# Side-chain replacements in a minibinder against a Thermoproteus coat protein domain

The binder covered a mostly helical surface on a Sulfolobus virus coat protein C-terminal domain-containing protein from unclassified Thermoproteus. Small residues such as proline, alanine and threonine shared this surface with aromatic rings and charged arginines. All structures and binding effects described here were computed, not measured.

Target sequence: MPKRKAPDNLVGETISRILDRCGVAGPMRATYHGFGRKIWSIAQKHGDQSSINDAIAQYQTHYGANPEILKIITESLLKLNYT

Starting minibinder, 72 residues: SLERLFRRYMAEFERLARRVEGSGDPAIEKIIRIYRYHARDPDFIKFAVRDLGEEAVEILLEVLRRLRAAAQ

Computed backbone of the complex, before any changes:
Amino acid sequence: MPKRKAPDNLVGETISRILDRCGVAGPMRATYHGFGRKIWSIAQKHGDQSSINDAIAQYQTHYGANPEILKIITESLLKLNYT
Amino acid sequence: SLERLFRRYMAEFERLARRVEGSGDPAIEKIIRIYRYHARDPDFIKFAVRDLGEEAVEILLEVLRRLRAAAQ
């Protein structure tokens, strides 16, 4: 497996770009960044799909996050982790 | 530093949250629930400042403004 390239700014930039594209403004921007960083941490630790699914459910159920946006962030960061 | 400023405003958030929680306003209760979870995550403050910079503080100031209004 190639080694992970994960410049710190690229993770945050990826999340922000998705949020801009989805029209997310205000306090939820910080919440979605928290989510993306949680997914990144899981991916970096070789976490399984169950852990990712739990994070999605937590943010959807407890923070009112849009599940479509959560999935886009997840897919983009997992893709970033493998390149 | 921006992180130190953010941490100061997170402390003010908790003081205001205690004053207004139980108010019955669903929007206020949701904000309190969300930001209390963030306050308990030691990595959130670091990542909010890293990813959002000054925007992280601006967002938190807006949260504080909403809580202050609810406390009146």
């Amino acid at each position: 497996m190639p080694k992970r390239k994960a410049p710190d700014n690229l993770v945050g930039e990826t999340i922000s770009r998705i949020l801009d594209r989805c029209g997310v403004a205000g306090p939820m921007r910080a919440t979605y960044h928290g989510f993306g960083r949680k997914i990144w941490s899981i991916a970096q630790k070789h976490g399984d799909q169950s852990s990712i699914n739990d994070a999605i459910a937590q943010y959807q159920t407890h923070y009112g996050a849009n599940p479509e946006i959560l999935k886009i962030i997840t897919e983009s960061l997992l893709k970033l982790n493998y390149t | 530093s921006l992180e130190r400023l953010f941490r100061r405003y997170m402390a003010e958030f908790e003081r205001l949250a205690r004053r207004v929680e139980g108010s019955g306003d669903p929007a206020i209760e949701k904000i309190i629930r969300i930001y209390r979870y963030h306050a308990r995550d030691p990595d959130f403050i670091k990542f909010a400042v890293r990813d959002l910079g000054e925007e992280a503080v601006e967002i938190l100031l807006e949260v504080l403004r909403r809580l202050r209004a609810a406390a009146q």

The binder's second helix lay against target Pro27, Thr31, His62 and Tyr63. Its third helix covered target Asp8, Gly12, Ala30, His33 and Arg37, and its fourth reached target Gly26, Pro27 and Arg29. Each mutant was made from, and compared with, the parent sequence, meaning the best design up to that point. All replacements were in the binder.

## Tyr37His and Phe47Ala

Tyr37His with Phe47Ala was expected to help greatly. Histidine kept the tyrosine's packing against target Tyr63, and alanine, like phenylalanine, touched target Arg37. Binder Arg50 also came to rest on that arginine, while binder Ile59 left target Gly26. Removing the phenyl ring may have made room around the target arginine, though neither replacement was tested alone. This mutant became the parent sequence.

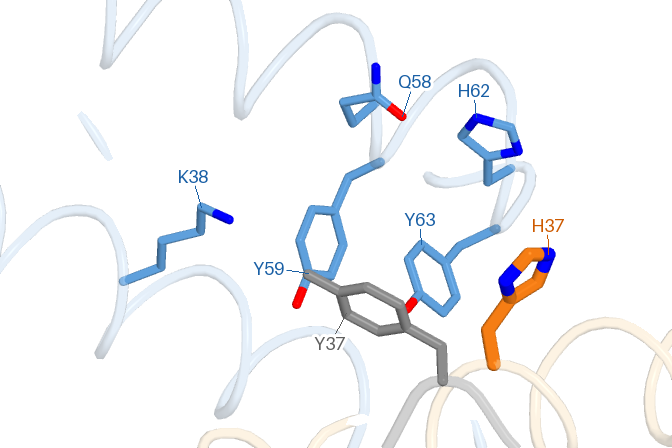
Tyr37His near target His62 and Tyr63, with the old side chain gray, the new one orange and target residues blue. Here and below, any dashes link polar atoms that lie close in one sampled model; the description keeps to bonds found in a majority of the models.

## Arg33Lys and Phe44Tyr

The mutant carrying Arg33Lys and Phe44Tyr was far less likely to bind, by the model. Arginine had hydrogen-bonded to the backbone of target His62, which the shorter lysine only grazed. Tyrosine still covered target Ala30, but its added hydroxyl may have suited that nonpolar spot poorly. Neither was kept.

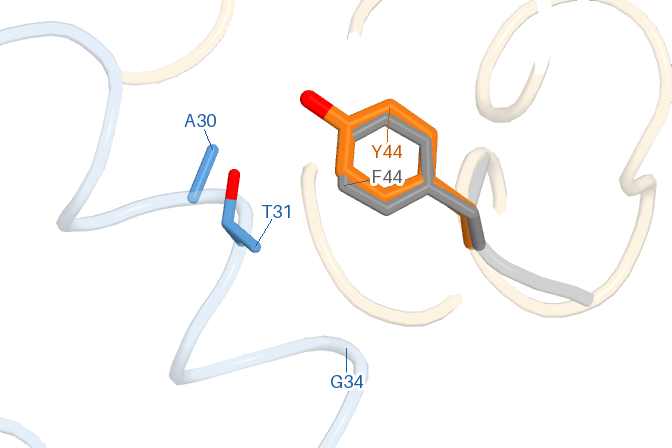
Phe44Tyr beside target Ala30, Thr31 and Gly34.

## Arg50Gln and Asp51Glu

Arg50Gln and Asp51Glu were expected to hurt badly and were dropped. Both original third-helix residues had touched target Arg37, with the aspartate forming a salt bridge to it and a hydrogen bond to target His33. The mutant could not be placed reliably. Glutamate keeps the charge, but its extra carbon may have misaligned both bonds.

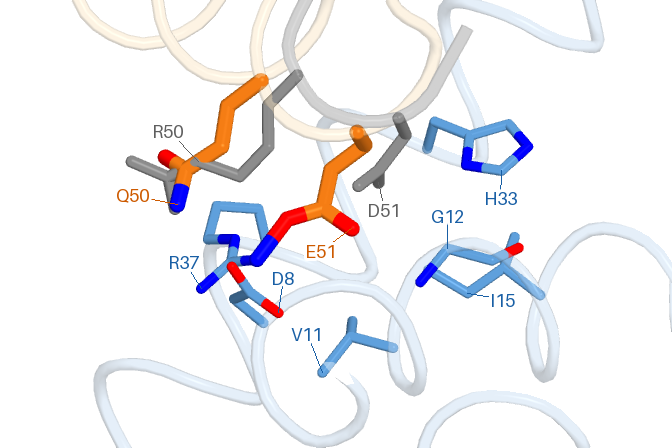
Arg50Gln and Asp51Glu near target Gly12, His33 and Arg37.

## Ile34Ser and His38Met

By the model, Ile34Ser plus His38Met made binding much less likely, so the parent sequence stood. Both original residues had leaned on target Tyr63, and the histidine had hydrogen-bonded to target Thr31. The new arrangement was uncertain, but serine offers little nonpolar surface, and methionine cannot reproduce that hydrogen bond.

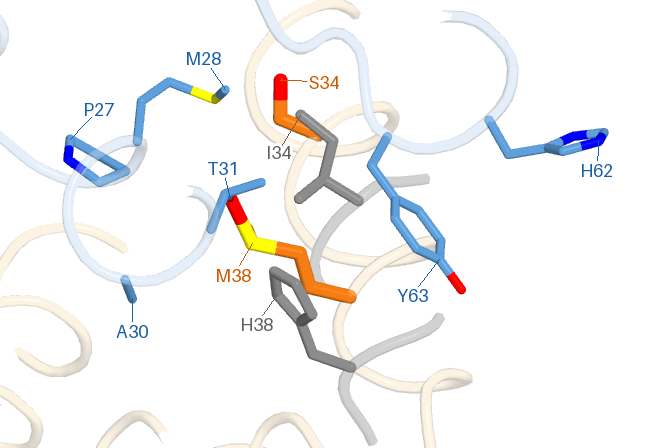
Ile34Ser and His38Met with target Thr31 and Tyr63.

## Ile34Trp and Tyr35Phe

Pairing Ile34Trp with Tyr35Phe was expected to do considerable harm, and both were discarded. No dependable complex emerged. Tryptophan may have been too large for the isoleucine's place against target Tyr63, while phenylalanine lacks the hydroxyl through which binder Tyr35 had bonded to the backbone of target Pro27.

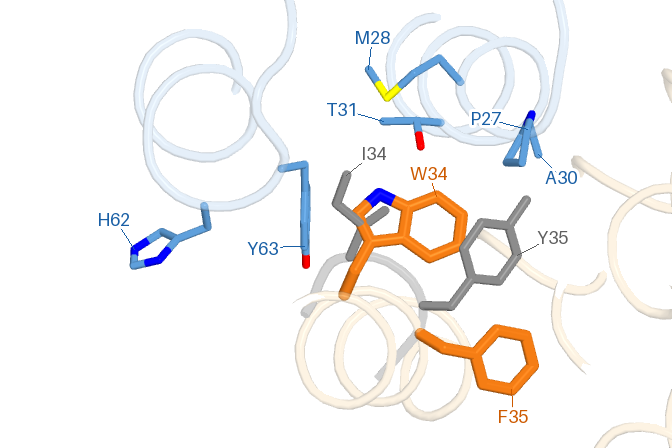
Ile34Trp and Tyr35Phe near target Pro27 and Tyr63.

## Ile34Leu and Tyr35Ile

Ile34Leu and Tyr35Ile left the design far less likely to bind, by the model, and were not retained. Its position on the target was unresolved. Leucine branches differently from isoleucine and might fit target Tyr63 less well, and binder position 35 lost both the ring and the hydroxyl that had engaged target Pro27.

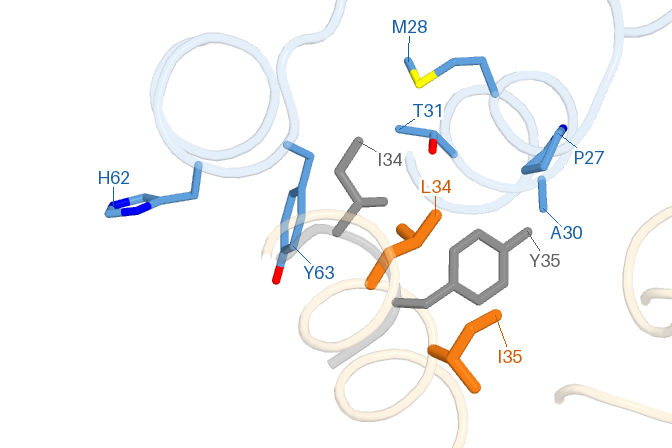
Ile34Leu and Tyr35Ile near target Pro27 and Tyr63.

## Leu52Asn and Arg66Tyr

Leu52Asn with Arg66Tyr was expected to hurt severely and was set aside. The leucine had covered target Ala30 and His33, and the fourth-helix arginine had rested on target Pro27. The mutant's contacts could not be trusted, but a polar amide would plausibly be costly to bury where leucine had sat.

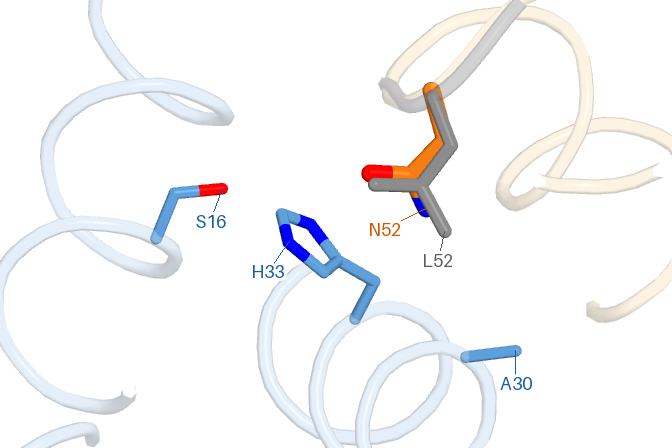
Leu52Asn overlaid on the parent's pose, with target Ser16, Ala30 and His33.

## Ile31Ala and Ile34Leu

With Ile31Ala and Ile34Leu, modelled binding became much less likely, and the parent sequence stayed. These second-helix isoleucines had packed against target Pro27 and Tyr63, respectively. Shrinking one and reshaping the other may have loosened the nonpolar face, although no reliable structure was available to confirm it.

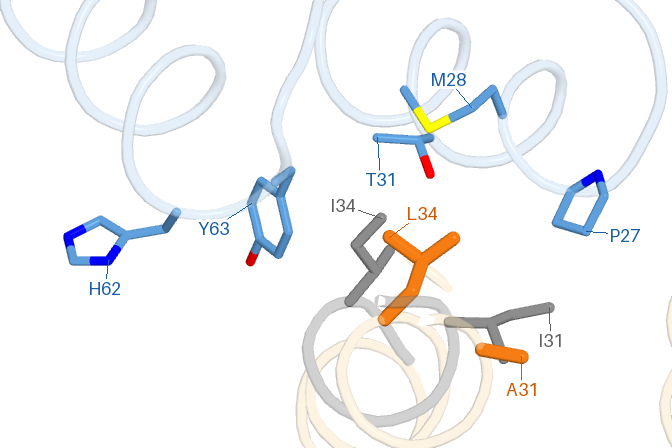
Ile31Ala and Ile34Leu beside target Pro27, Met28 and Tyr63.

## Arg33Glu and Glu55Gly

Arg33Glu and Glu55Gly were expected to hurt greatly and were rejected. The new glutamate only brushed target His62, losing the arginine's hydrogen bond, and glycine gave up the salt bridge to target Arg29. Glycine also tends to destabilize helices, which may have added to the cost.

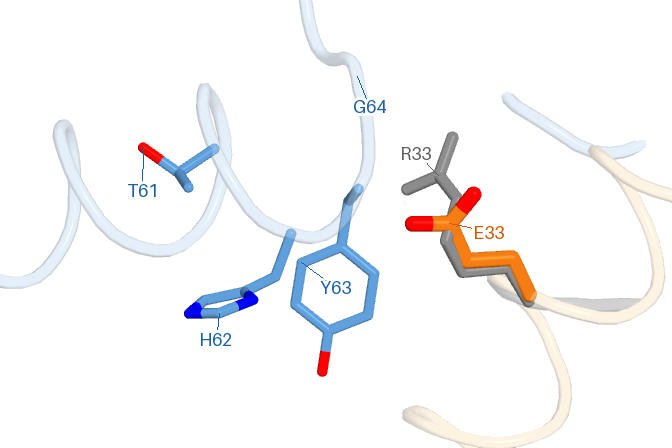
Arg33Glu near target Thr61, His62 and Tyr63.

## Ile34Trp and Phe44Ile

Ile34Trp together with Phe44Ile made binding far less likely, by the model, and neither went forward. The original side chains had lain on target Tyr63 and Ala30, respectively, but the mutant's placement was doubtful. Extra bulk at one site and a missing ring at the other may have spoiled the fit.

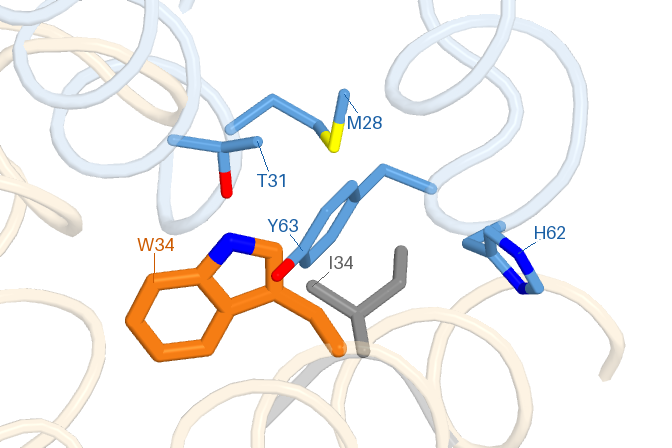
Ile34Trp overlaid on the parent's pose, with target Met28, Thr31, His62 and Tyr63.

## Leu5Glu and Ala47Asp

The mutant with Leu5Glu and Ala47Asp was more likely to bind, by the model, and became the parent sequence. Binder position 5, in the first helix, had no lasting target contact before or after. Aspartate lay against target Arg37 as alanine had. Its negative charge may have complemented the arginine, but no new salt bridge appeared, and the effects of the two replacements could not be separated.

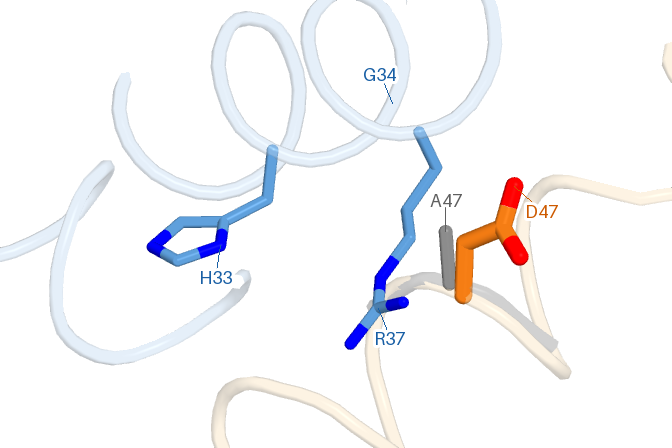
Ala47Asp beside target His33, Gly34 and Arg37.

## His37Phe and Leu52Gln

His37Phe and Leu52Gln were expected to hurt substantially and were abandoned. Histidine had touched target Tyr63, and leucine target Ala30 and His33. The new contacts were unclear, but glutamine, like asparagine earlier, may have been too polar for the leucine's site.

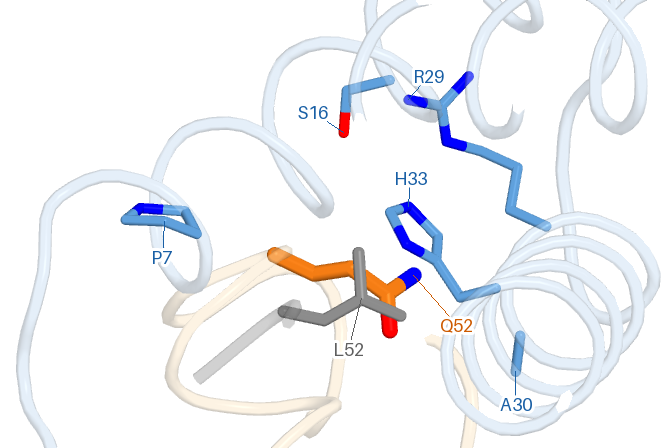
Leu52Gln near target Ser16, Ala30 and His33.

## Arg33Gln and His37Ser

Arg33Gln with His37Ser was expected to make little difference, so the parent sequence remained. Glutamine hydrogen-bonded to the backbone of target His62, which the arginine by then only skimmed. Serine stayed against target Tyr63 and added a hydrogen bond to target His62. These bonds may merely have replaced ones to water.

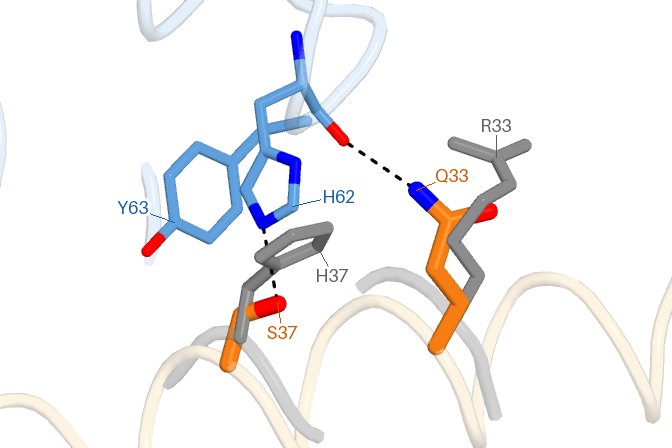
Arg33Gln and His37Ser with target His62 and Tyr63.

## His37Met and His38Tyr

After His37Met and His38Tyr, the design was much less likely to bind, by the model, and was dropped. Both histidines had rested on target Tyr63. No trustworthy arrangement was found, but the longer tyrosine may have been unable to keep binder His38's hydrogen bond to target Thr31.

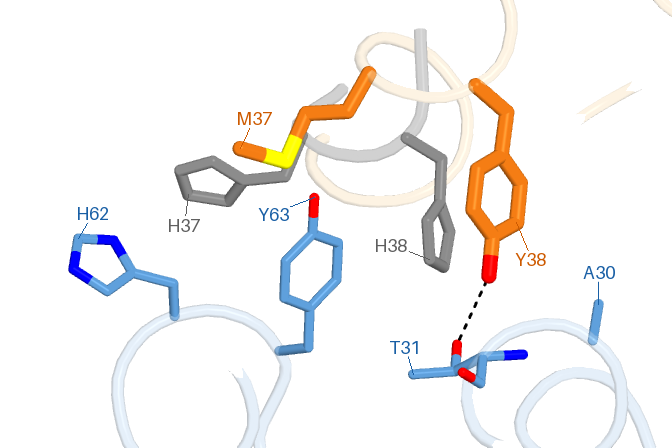
His37Met and His38Tyr near target Thr31, His62 and Tyr63.

## Asp41Leu and Leu52Arg

Asp41Leu plus Leu52Arg was expected to hurt badly and was not kept. The aspartate, in a binder loop, had formed a salt bridge with target Lys38, which leucine cannot do. Arginine probably brought unwelcome bulk and charge to the packing against target Ala30 and His33, though the complex was too uncertain to tell.

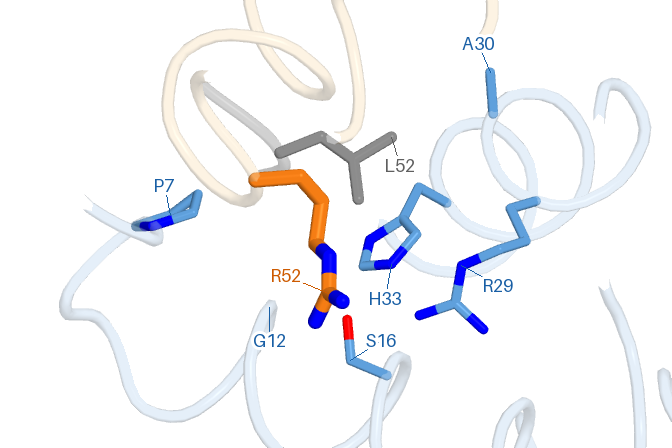
Leu52Arg overlaid on the parent's pose, with target Arg29, Ala30 and His33.

## Leu61Arg and Val63Ile

Leu61Arg and Val63Ile, both in the fourth helix, were expected to help and entered the parent sequence. Binder position 61 made no persistent target contact in either form. Isoleucine sat on target Pro27 as valine had, while binder Ile59 and Arg66 lost their packing there. The extra carbon may have covered the proline better, but the contacts did not clearly explain the gain, and either replacement could have contributed.

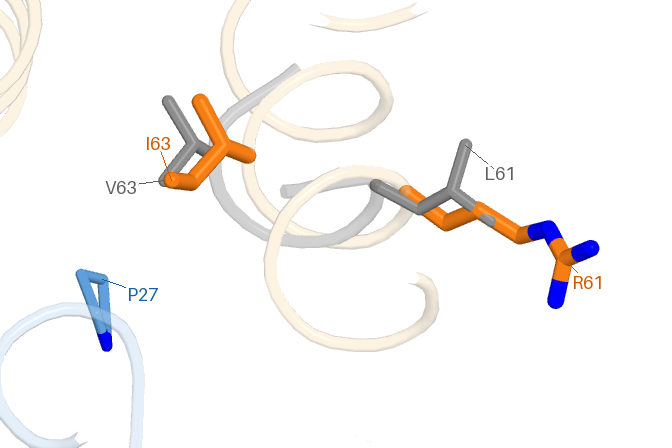
Leu61Arg and Val63Ile with target Pro27.

## Lys30Phe and Glu62Asp

By the model, Lys30Phe and Glu62Asp left binding about as likely as before, and they were not adopted. Neither original residue had held a steady contact with the target, nor did the aspartate. Phenylalanine reached from the second helix to target Met28, yet the pair brought no net benefit.

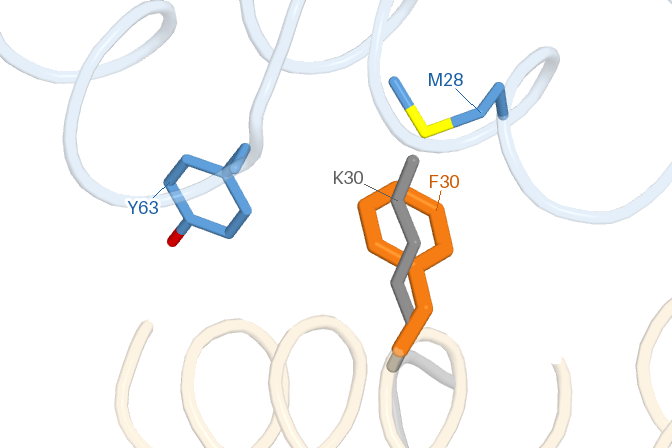
Lys30Phe near target Met28 and Tyr63.

## Glu55His and Arg66Met

Glu55His with Arg66Met was expected to do great harm, leaving the parent sequence unchanged. The glutamate had formed a salt bridge with target Arg29, whereas binder Arg66 had only grazed target Pro27. Losing the charge pair was a plausible cause, although the mutant could not be positioned with confidence.

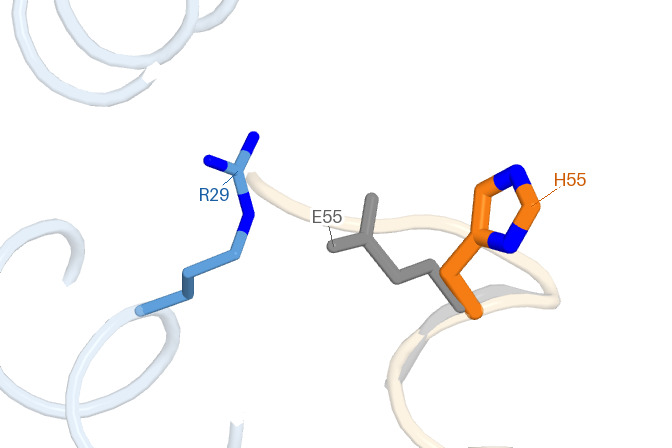
Glu55His overlaid on the parent's pose, with target Arg29.

## The resulting design and what the target favored

The best design carried Leu5Glu, Tyr37His, Phe47Asp (by way of alanine), Leu61Arg and Val63Ile. It was far more likely to bind than the starting minibinder, by the model, and its interface was predicted with confidence.

Final sequence: SLEREFRRYMAEFERLARRVEGSGDPAIEKIIRIYRHHARDPDFIKDAVRDLGEEAVEILREILRRLRAAAQ

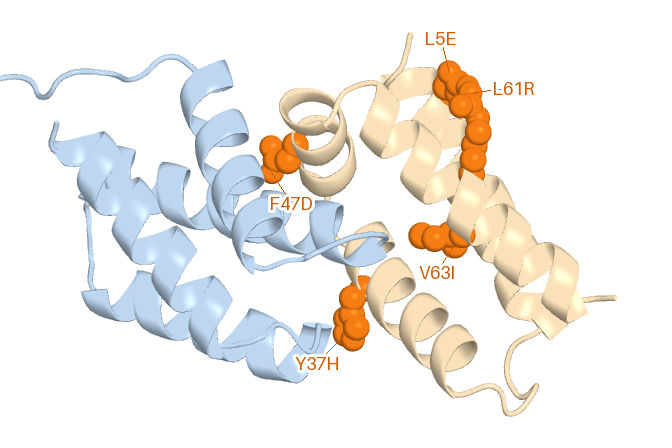
The whole final complex, with the target pale blue, the binder pale orange and side chains that differ from the start as orange spheres.

The predictions favored closely fitted, largely nonpolar packing: binder Ile34 on target Tyr63, binder Tyr35 and Ile63 on target Pro27, and binder Phe44 and Leu52 over target Ala30. They also favored keeping the hydrogen bonds from binder Tyr35, His38 and Asp51 to the target's Pro27 backbone, Thr31 and His33, respectively. Acidic side chains suited the target's arginines, with binder Asp47 and Asp51 at target Arg37 and binder Glu55 at target Arg29. Binder position 37 accepted histidine or, alongside Gln33, serine.

Because replacements came in pairs, individual blame remained an inference. Still, the predictions argued against resizing or reshaping binder Ile34, putting polar or charged residues in place of binder Leu52, and disturbing the hydrogen bonds and salt bridges of binder Tyr35, His38, Asp51 and Glu55.